The target is an acyl carrier protein from Flavobacteriaceae: MEESIIKHIEQELANEEIEDGLELTDDLLGSGILDSLGMMKLISFIEEAYSIQVAPEEMVIENFMTVESICKYINSKV

The starting antibody Fv, numbered sequentially along each chain: VH: QVQLVESGPGRVKPSQTLSLTCTVSGDSISNEEYQWNWIRQPAGKELEWIGRIYATRLVAYNPSLKSRVTISVDRSKNEFSLTLNSVTAADTAVYFCGREREGKGIDYWGQGTLVTVSS VL: AIQMTQSPSTLSASVGDRVTITCRASQDVSNYLAWYQQKPGKAPKLLIYDASTLQSGVPTRFSGSGSGTEFTLTISSLQPDDFASYYCQQGGIYSTFGRGTKVEIK

This is the structural model for those sequences.
Amino acid sequence: MEESIIKHIEQELANEEIEDGLELTDDLLGSGILDSLGMMKLISFIEEAYSIQVAPEEMVIENFMTVESICKYINSKV
Amino acid sequence: QVQLVESGPGRVKPSQTLSLTCTVSGDSISNEEYQWNWIRQPAGKELEWIGRIYATRLVAYNPSLKSRVTISVDRSKNEFSLTLNSVTAADTAVYFCGREREGKGIDYWGQGTLVTVSS
Amino acid sequence: AIQMTQSPSTLSASVGDRVTITCRASQDVSNYLAWYQQKPGKAPKLLIYDASTLQSGVPTRFSGSGSGTEFTLTISSLQPDDFASYYCQQGGIYSTFGRGTKVEIK
């Protein structure tokens, strides 16, 4: 799960190439790795890849801030 | 050109809910380049960031307020709103709405609206 | 939460003085730092973003510097219009403001 999400971010979504690799705890929006559009695409990817639906009350930054948070969120839904 | 205007009741009773609306003109609330913020300032005190909403409807809240805060959008009216539950006298402040571009500060502010919490 | 320590809290100065205000972040905020001017009864006005980029329409006597945890706003020659309060803001996910610096007439 972690590797798949990291690969998708690095290859498809990141604003700039990530030279040292993405860490599980990197702040995706706060560091500028993703902009708002990139985060939207990431959430859409997660919904499709893991067959989940993000409820409106779950659209909070804490669920999507880091790869670690995203994985915990996905696991809570499956 | 771009203008933000806060509206809502100027007075709220303790334990009640504070509700404010920011009306945006000259730009779209759905513009993905920008994030829409609420900020407050008690009389003679510091600015306090309350939270922001992204075009995706993703929200980030000040951790000290998050249990009481909701920020939402109404795309049909080009507005975004603040709800703050269970208010006390400590919530008395001037409330501002603001437009932010991806961590580059708030370039347009409303003029602010005073909300007084009193019996 | 990232704490912003702004100093001094109050500064007395005369027209023509060089004014320096500092802001220290409790964690590295890269260059995501903005400076604002606020006059009584008014909304804040953005002066500087990205630590050192001057907002359009802001006089060139204002400048910002720093990165990481230490930031400075400088007014090279204070003008009558510059007597105001100044705030720094870190633009991370959970944004925070400094407590402000009041620049008042000596």

All structures and outcomes here are computed predictions, and none has been tested in the laboratory.

## Mutant 1

Problem: Going by the predictions, should VH L58T be avoided?

Solution: Yes, predicted binding drops sharply from that of the starting design. VH L58, in CDR-H2, rests against a hydrophobic patch of target M59, V60, I61 and F64. The mutant cannot be placed reliably on the target, but the shorter, more polar threonine probably covers this patch poorly. Leucine stays.

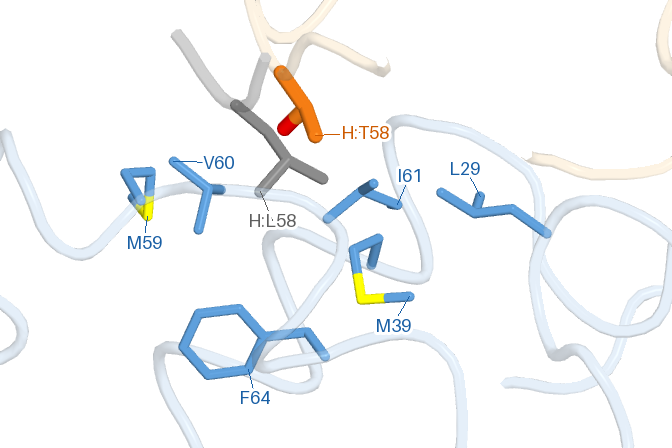
VH L58T near target M59, V60, I61 and F64, with the old side chain gray, the new one orange and target residues blue. Only one of the repeated predictions is pictured each time, with dashes for its possible hydrogen bonds; the discussion ignores those that don't recur across predictions.

## Mutant 2

Problem: Pick the word for the predicted binding of VH R57Y: stronger or weaker?

Solution: Neither; it is about equal. Arginine and tyrosine both just graze target M59 from this CDR-H2 position, which may be why trading a charge for an aromatic ring matters little. The swap is not kept.

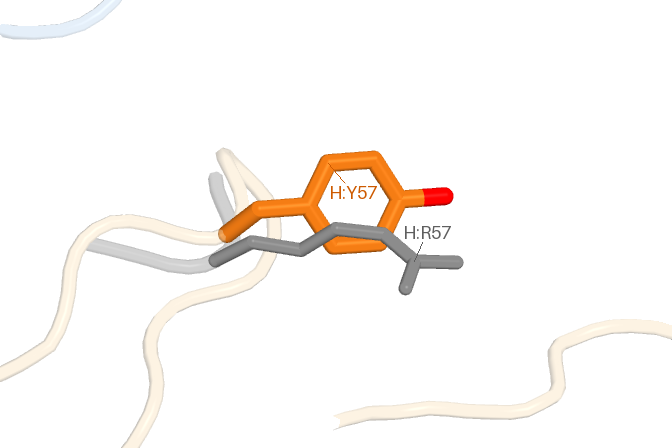
VH R57Y, with no target residue near enough to be drawn.

## Mutant 3

Problem: Is VH L58I predicted to bind more strongly than the best design so far, still the starting Fv?

Solution: No, more weakly. Isoleucine matches leucine in size and greasiness but branches closer to the backbone. The mutant's binding geometry is uncertain, yet the loss suggests that the patch around target V60 and I61 is sensitive to shape. Leucine is retained.

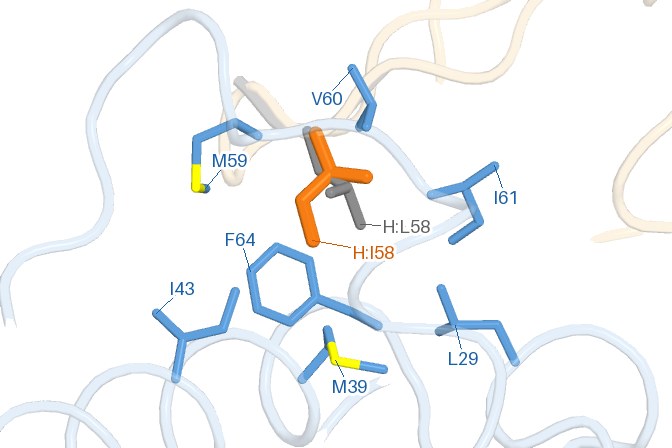
VH L58I beside target M59, V60, I61 and F64.

## Mutant 4

Problem: Do the predictions argue for avoiding VL Y94F?

Solution: Not necessarily; it is neutral. In CDR-L3, VL Y94 lies against target I61 and M65 and hydrogen-bonds to target E62. Phenylalanine lacks the hydroxyl for that bond but still touches these residues, while VH E32 gains contact with target M40. The hydroxyl seems dispensable, though the design keeps tyrosine.

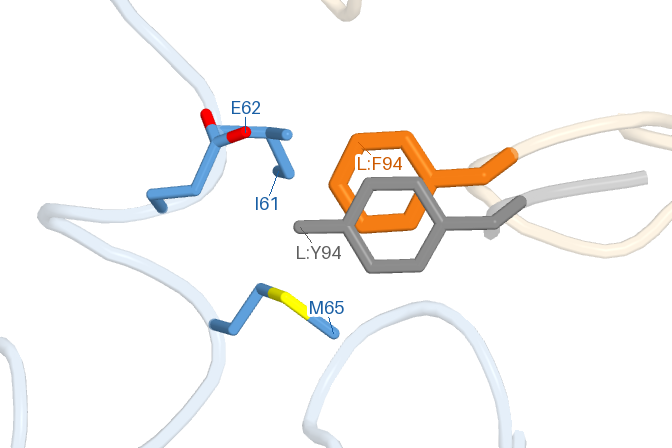
VL Y94F with target I61, E62 and M65.

## Mutant 5

Problem: Which word fits the modelled binding of VL Y32R: stronger or weaker?

Solution: Stronger. The CDR-L1 tyrosine only brushes target G30, S31 and G32, whereas arginine hydrogen-bonds to the backbone of target G30. Its long, flexible side chain ends in hydrogen-bond donors, which plausibly suit an exposed backbone carbonyl. VH E32 also meets target M40. The swap is carried forward.

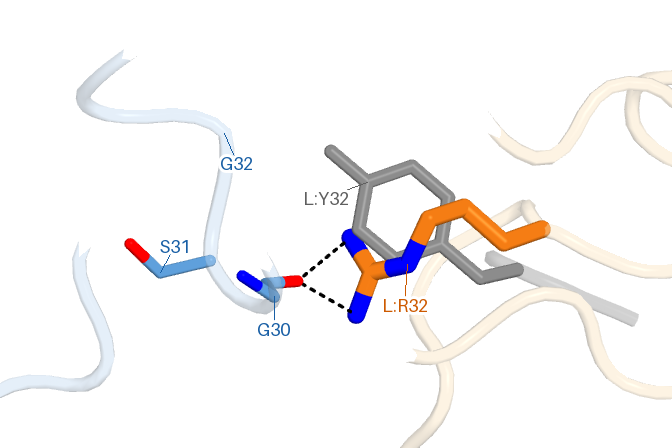
VL Y32R next to target G30, S31 and G32.

## Mutant 6

Problem: Is the VH T56I mutant expected to be a stronger binder than the best design so far?

Solution: Yes, stronger. The CDR-H2 threonine touches target M40, while isoleucine has no lasting contact with the target. Its neighbours engage instead: VH A55 with target M40, and VH R57 with target M59. The benefit may therefore be indirect, arising from how the loop sits. The swap is kept.

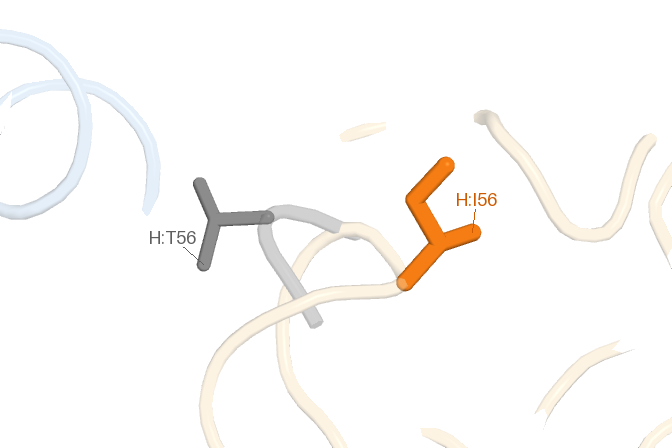
VH T56I, with the old binder laid onto the new pose and no target residue close enough to show.

## Mutant 7

Problem: Should VH A55Q be avoided?

Solution: No, it boosts predicted binding. Alanine at this CDR-H2 position reaches only target M40. Glutamine keeps that contact and also lies against target S36, forming a hydrogen bond with it, and VH Y54 now touches that serine too. A longer side chain with a polar tip seems to suit this mixed surface. The mutant becomes the best design so far.

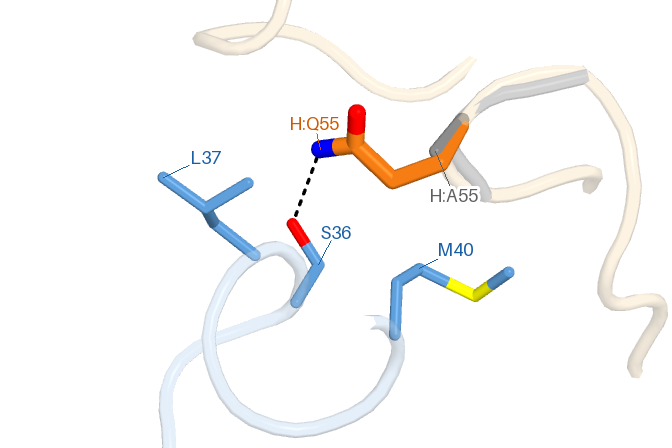
VH A55Q alongside target S36, L37 and M40.

## Mutant 8

Problem: Stronger or weaker: which describes computed binding with VL I93P?

Solution: Neither; it is much the same. The CDR-L3 isoleucine contacts target L29, G30, I61 and M65. Proline loses target I61 but holds the rest, and VL Y94 settles against target E62. A compact nonpolar ring apparently serves about as well, and the swap is not adopted.

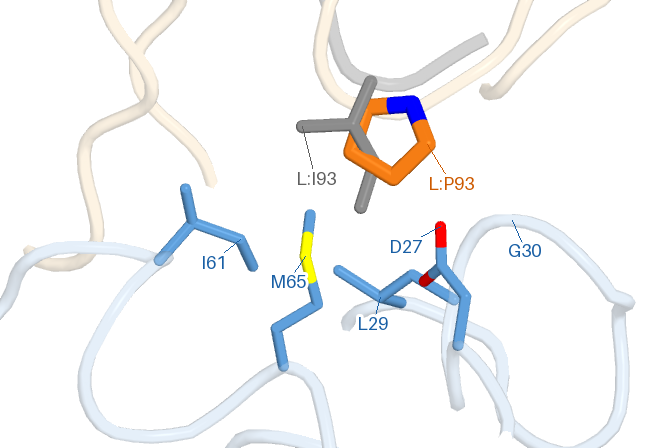
VL I93P among target L29, G30, I61 and M65.

## Mutant 9

Problem: Is VH E102F predicted to bind more tightly than the best design so far?

Solution: No, far more weakly. VH E102, in CDR-H3, sits against target D35 and S36 and hydrogen-bonds to both the backbone and side chain of that serine. Phenylalanine cannot make these bonds and touches target L29 instead. Neither this nor a new contact between VH L58 and target I43 appears to compensate, so glutamate stays.

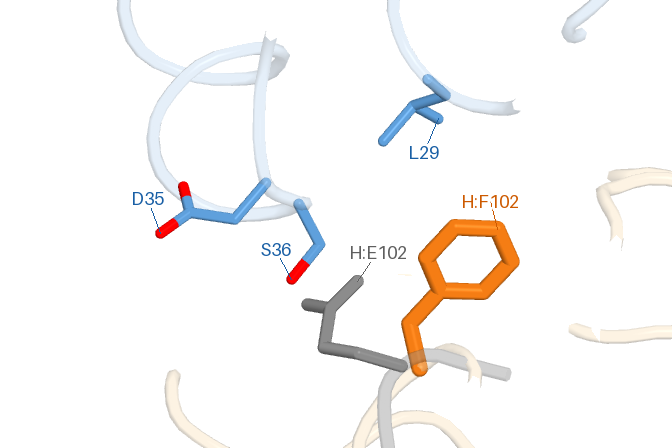
VH E102F near target L29, D35 and S36.

## Mutant 10

Problem: Should the combination VH Q55T/R57G/L58N/A60S be avoided?

Solution: Yes, predicted binding falls steeply. Before these CDR-H2 swaps, VH Q55 engages target S36 and M40, VH R57 meets target M40 and M59, VH L58 covers target M59 through I61, and VH A60 touches target I61. Afterwards, no trustworthy arrangement of the complex emerges. Lost hydrophobic packing is a plausible cause, but no single swap can be blamed. All are discarded.

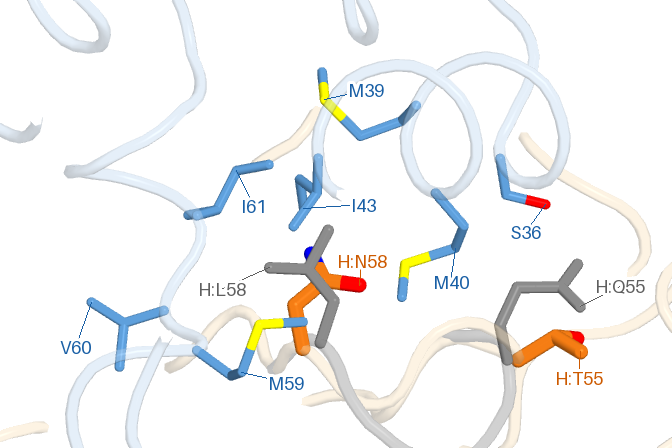
VH Q55T/L58N, with the mutant laid onto the earlier design's pose, near target S36, M40, M59, V60 and I61.

## Mutant 11

Problem: Pick the word for predicted binding when VH I106F joins VL S30K/S52D/I93T: stronger or weaker?

Solution: Stronger. In CDR-L3, VL T93 gives up isoleucine's contact with target L29, retains target I61 and M65, and hydrogen-bonds to target D27 and the backbone of target G30. Threonine's hydroxyl and methyl groups may suit this border between polar and greasy surface.

VL K30, in CDR-L1, skims target S31, where serine had no stable contact. VH position 106 in CDR-H3 and VL position 52 in CDR-L2 have no steady hold on the target before or after, and VH Q55 loses its hydrogen bond to target S36. The swaps are not tested separately, so credit belongs to the set, which is carried forward whole.

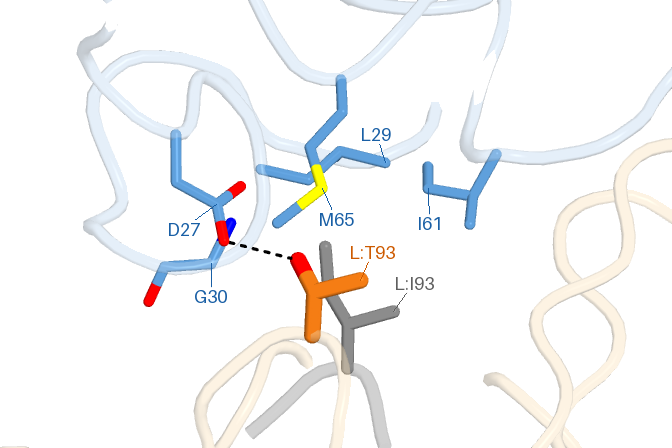
VL I93T with target D27, L29, G30, I61 and M65.

## Mutant 12

Problem: Is the VH E102K mutant a stronger predicted binder than the best design so far?

Solution: No, it is much weaker. Lysine still touches target D35 from CDR-H3, but glutamate's hydrogen bonds to target S36 disappear. A positive charge beside aspartate might look attractive, yet accepting hydrogen bonds, which lysine's side chain cannot do, seems to matter more. The swap is dropped.

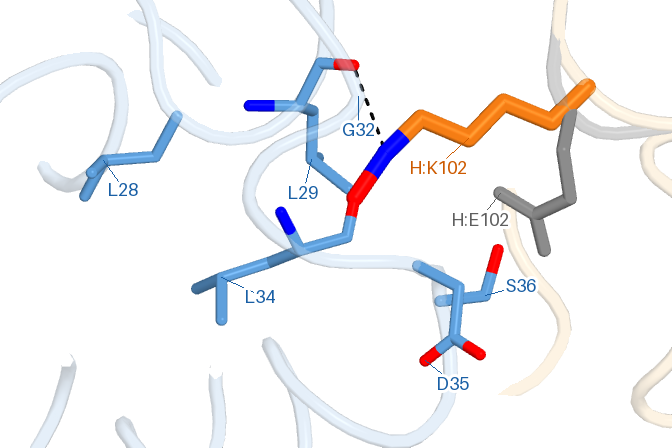
VH E102K close to target L34, D35 and S36.

## Mutant 13

Problem: Is VH A60G a swap to avoid?

Solution: Not necessarily; it is predicted to be neutral. Removing this CDR-H2 methyl group reduces contact with target I61 to a light touch, while VL Y94 gains packing against target E62. The methyl probably contributes little, but with nothing gained overall, alanine remains.

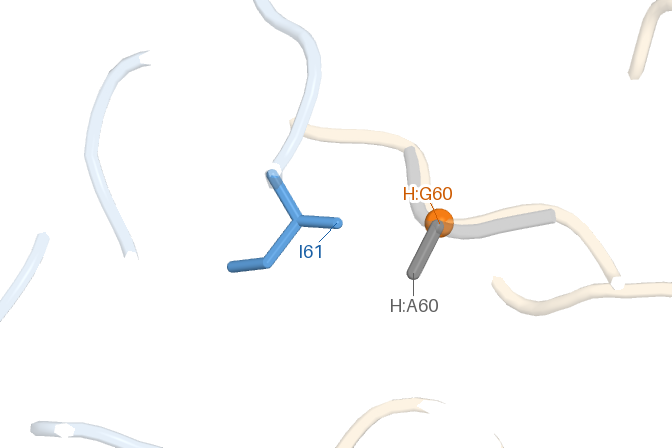
VH A60G beside target I61.

## Mutant 14

Problem: Does modelled binding come out stronger or weaker with VH L58F?

Solution: Weaker, by a wide margin. In the best design so far, this CDR-H2 leucine lies on target M59, V60 and I61. Phenylalanine leaves target V60 and extends to target L29 and M39. The rigid ring may fit the patch poorly despite its longer reach, and it is not kept.

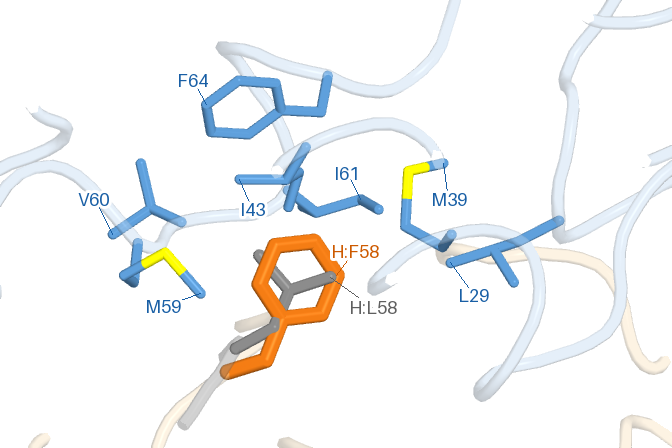
VH L58F amid target L29, M39, M59, V60 and I61.

## Mutant 15

Problem: Is VH L58Y expected to bind more strongly than the best design so far?

Solution: No, far less strongly. Tyrosine also loses leucine's contact with target V60. It keeps target M59 and I61, reaches target M39, M40 and I43, and hydrogen-bonds to the backbone of target S36, while VL Y94 presses against target E62. These gains do not explain the loss, though excess bulk might. Leucine stays.

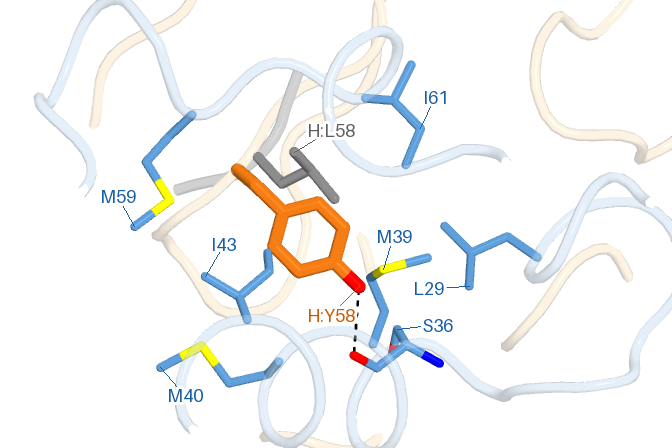
VH L58Y with target S36, M39, M40, I43, M59 and I61.

## Mutant 16

Problem: Should VL G91L be avoided?

Solution: Not necessarily; computed binding is about level. Neither glycine nor leucine makes a persistent target contact from this CDR-L3 position. VH Q55 regains its hydrogen bond to target S36 without evident benefit, hinting that this bond is not decisive. Glycine is retained.

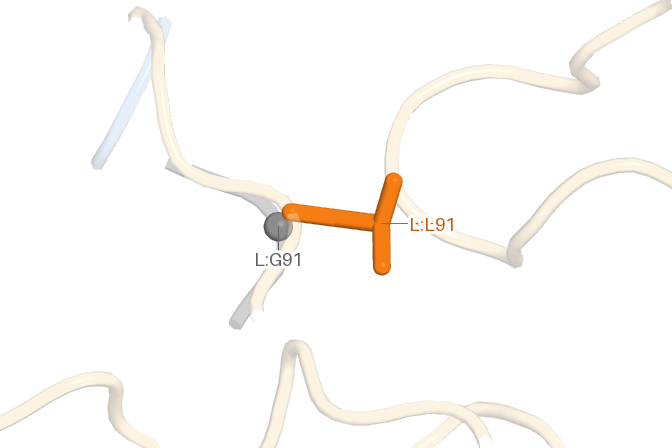
VL G91L, with no target residue near enough to appear.

## Mutant 17

Problem: Choose the word for the predicted binding of VH L58W: stronger or weaker?

Solution: Much weaker. Tryptophan keeps leucine's partners and adds target L29, M39 and F64. Elsewhere in CDR-H2, however, VH Q55 parts from target S36 and M40, and VH R57 from target M59. The large ring may push its neighbours away, consistent with a site that favors leucine's size and shape. The swap is rejected.

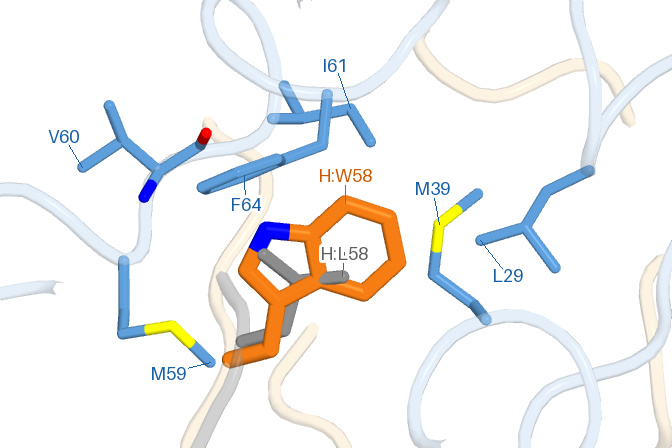
VH L58W against target L29, M39, M59, V60, I61 and F64.

## What the target wants

The overall best design is mutant 11, carrying VH A55Q/T56I/I106F and VL S30K/Y32R/S52D/I93T. It is predicted to bind far better than the start, with a confidently modelled interface.

Its sequence: VH: QVQLVESGPGRVKPSQTLSLTCTVSGDSISNEEYQWNWIRQPAGKELEWIGRIYQIRLVAYNPSLKSRVTISVDRSKNEFSLTLNSVTAADTAVYFCGREREGKGFDYWGQGTLVTVSS VL: AIQMTQSPSTLSASVGDRVTITCRASQDVKNRLAWYQQKPGKAPKLLIYDADTLQSGVPTRFSGSGSGTEFTLTISSLQPDDFASYYCQQGGTYSTFGRGTKVEIK

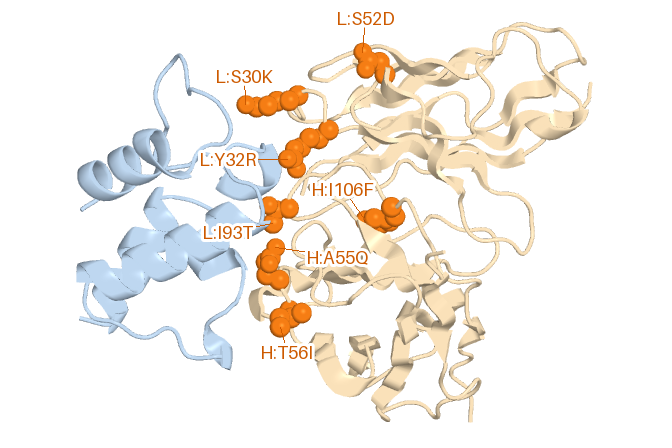
The final complex, with the target pale blue, the binder pale orange and side chains that differ from the start as orange spheres.

Above all, the predictions favor leucine at VH 58, on target M59, V60 and I61, and glutamate at VH 102, hydrogen-bonded to target S36. Around them, VH V59 pairs its backbone with target M59 and I61, VH Q35 bonds to target S36, and framework VH K66 forms a salt bridge with target E62, although no swap tests these positions.

They also favor long polar side chains at VL 32, where arginine reaches the backbone of target G30, and at VH 55, where glutamine spans target S36 and M40. Isoleucine at VH 56 seems to help indirectly. VL 93 and 94 cover target I61 and M65: threonine at 93 is favored as part of a set, and either tyrosine or phenylalanine serves at 94.

The swaps to avoid, by these predictions, are threonine, isoleucine or an aromatic residue at VH 58, phenylalanine or lysine at VH 102, and the combination VH Q55T/R57G/L58N/A60S. Touching more of this target appears to be no substitute for a matching shape and well-placed hydrogen bonds.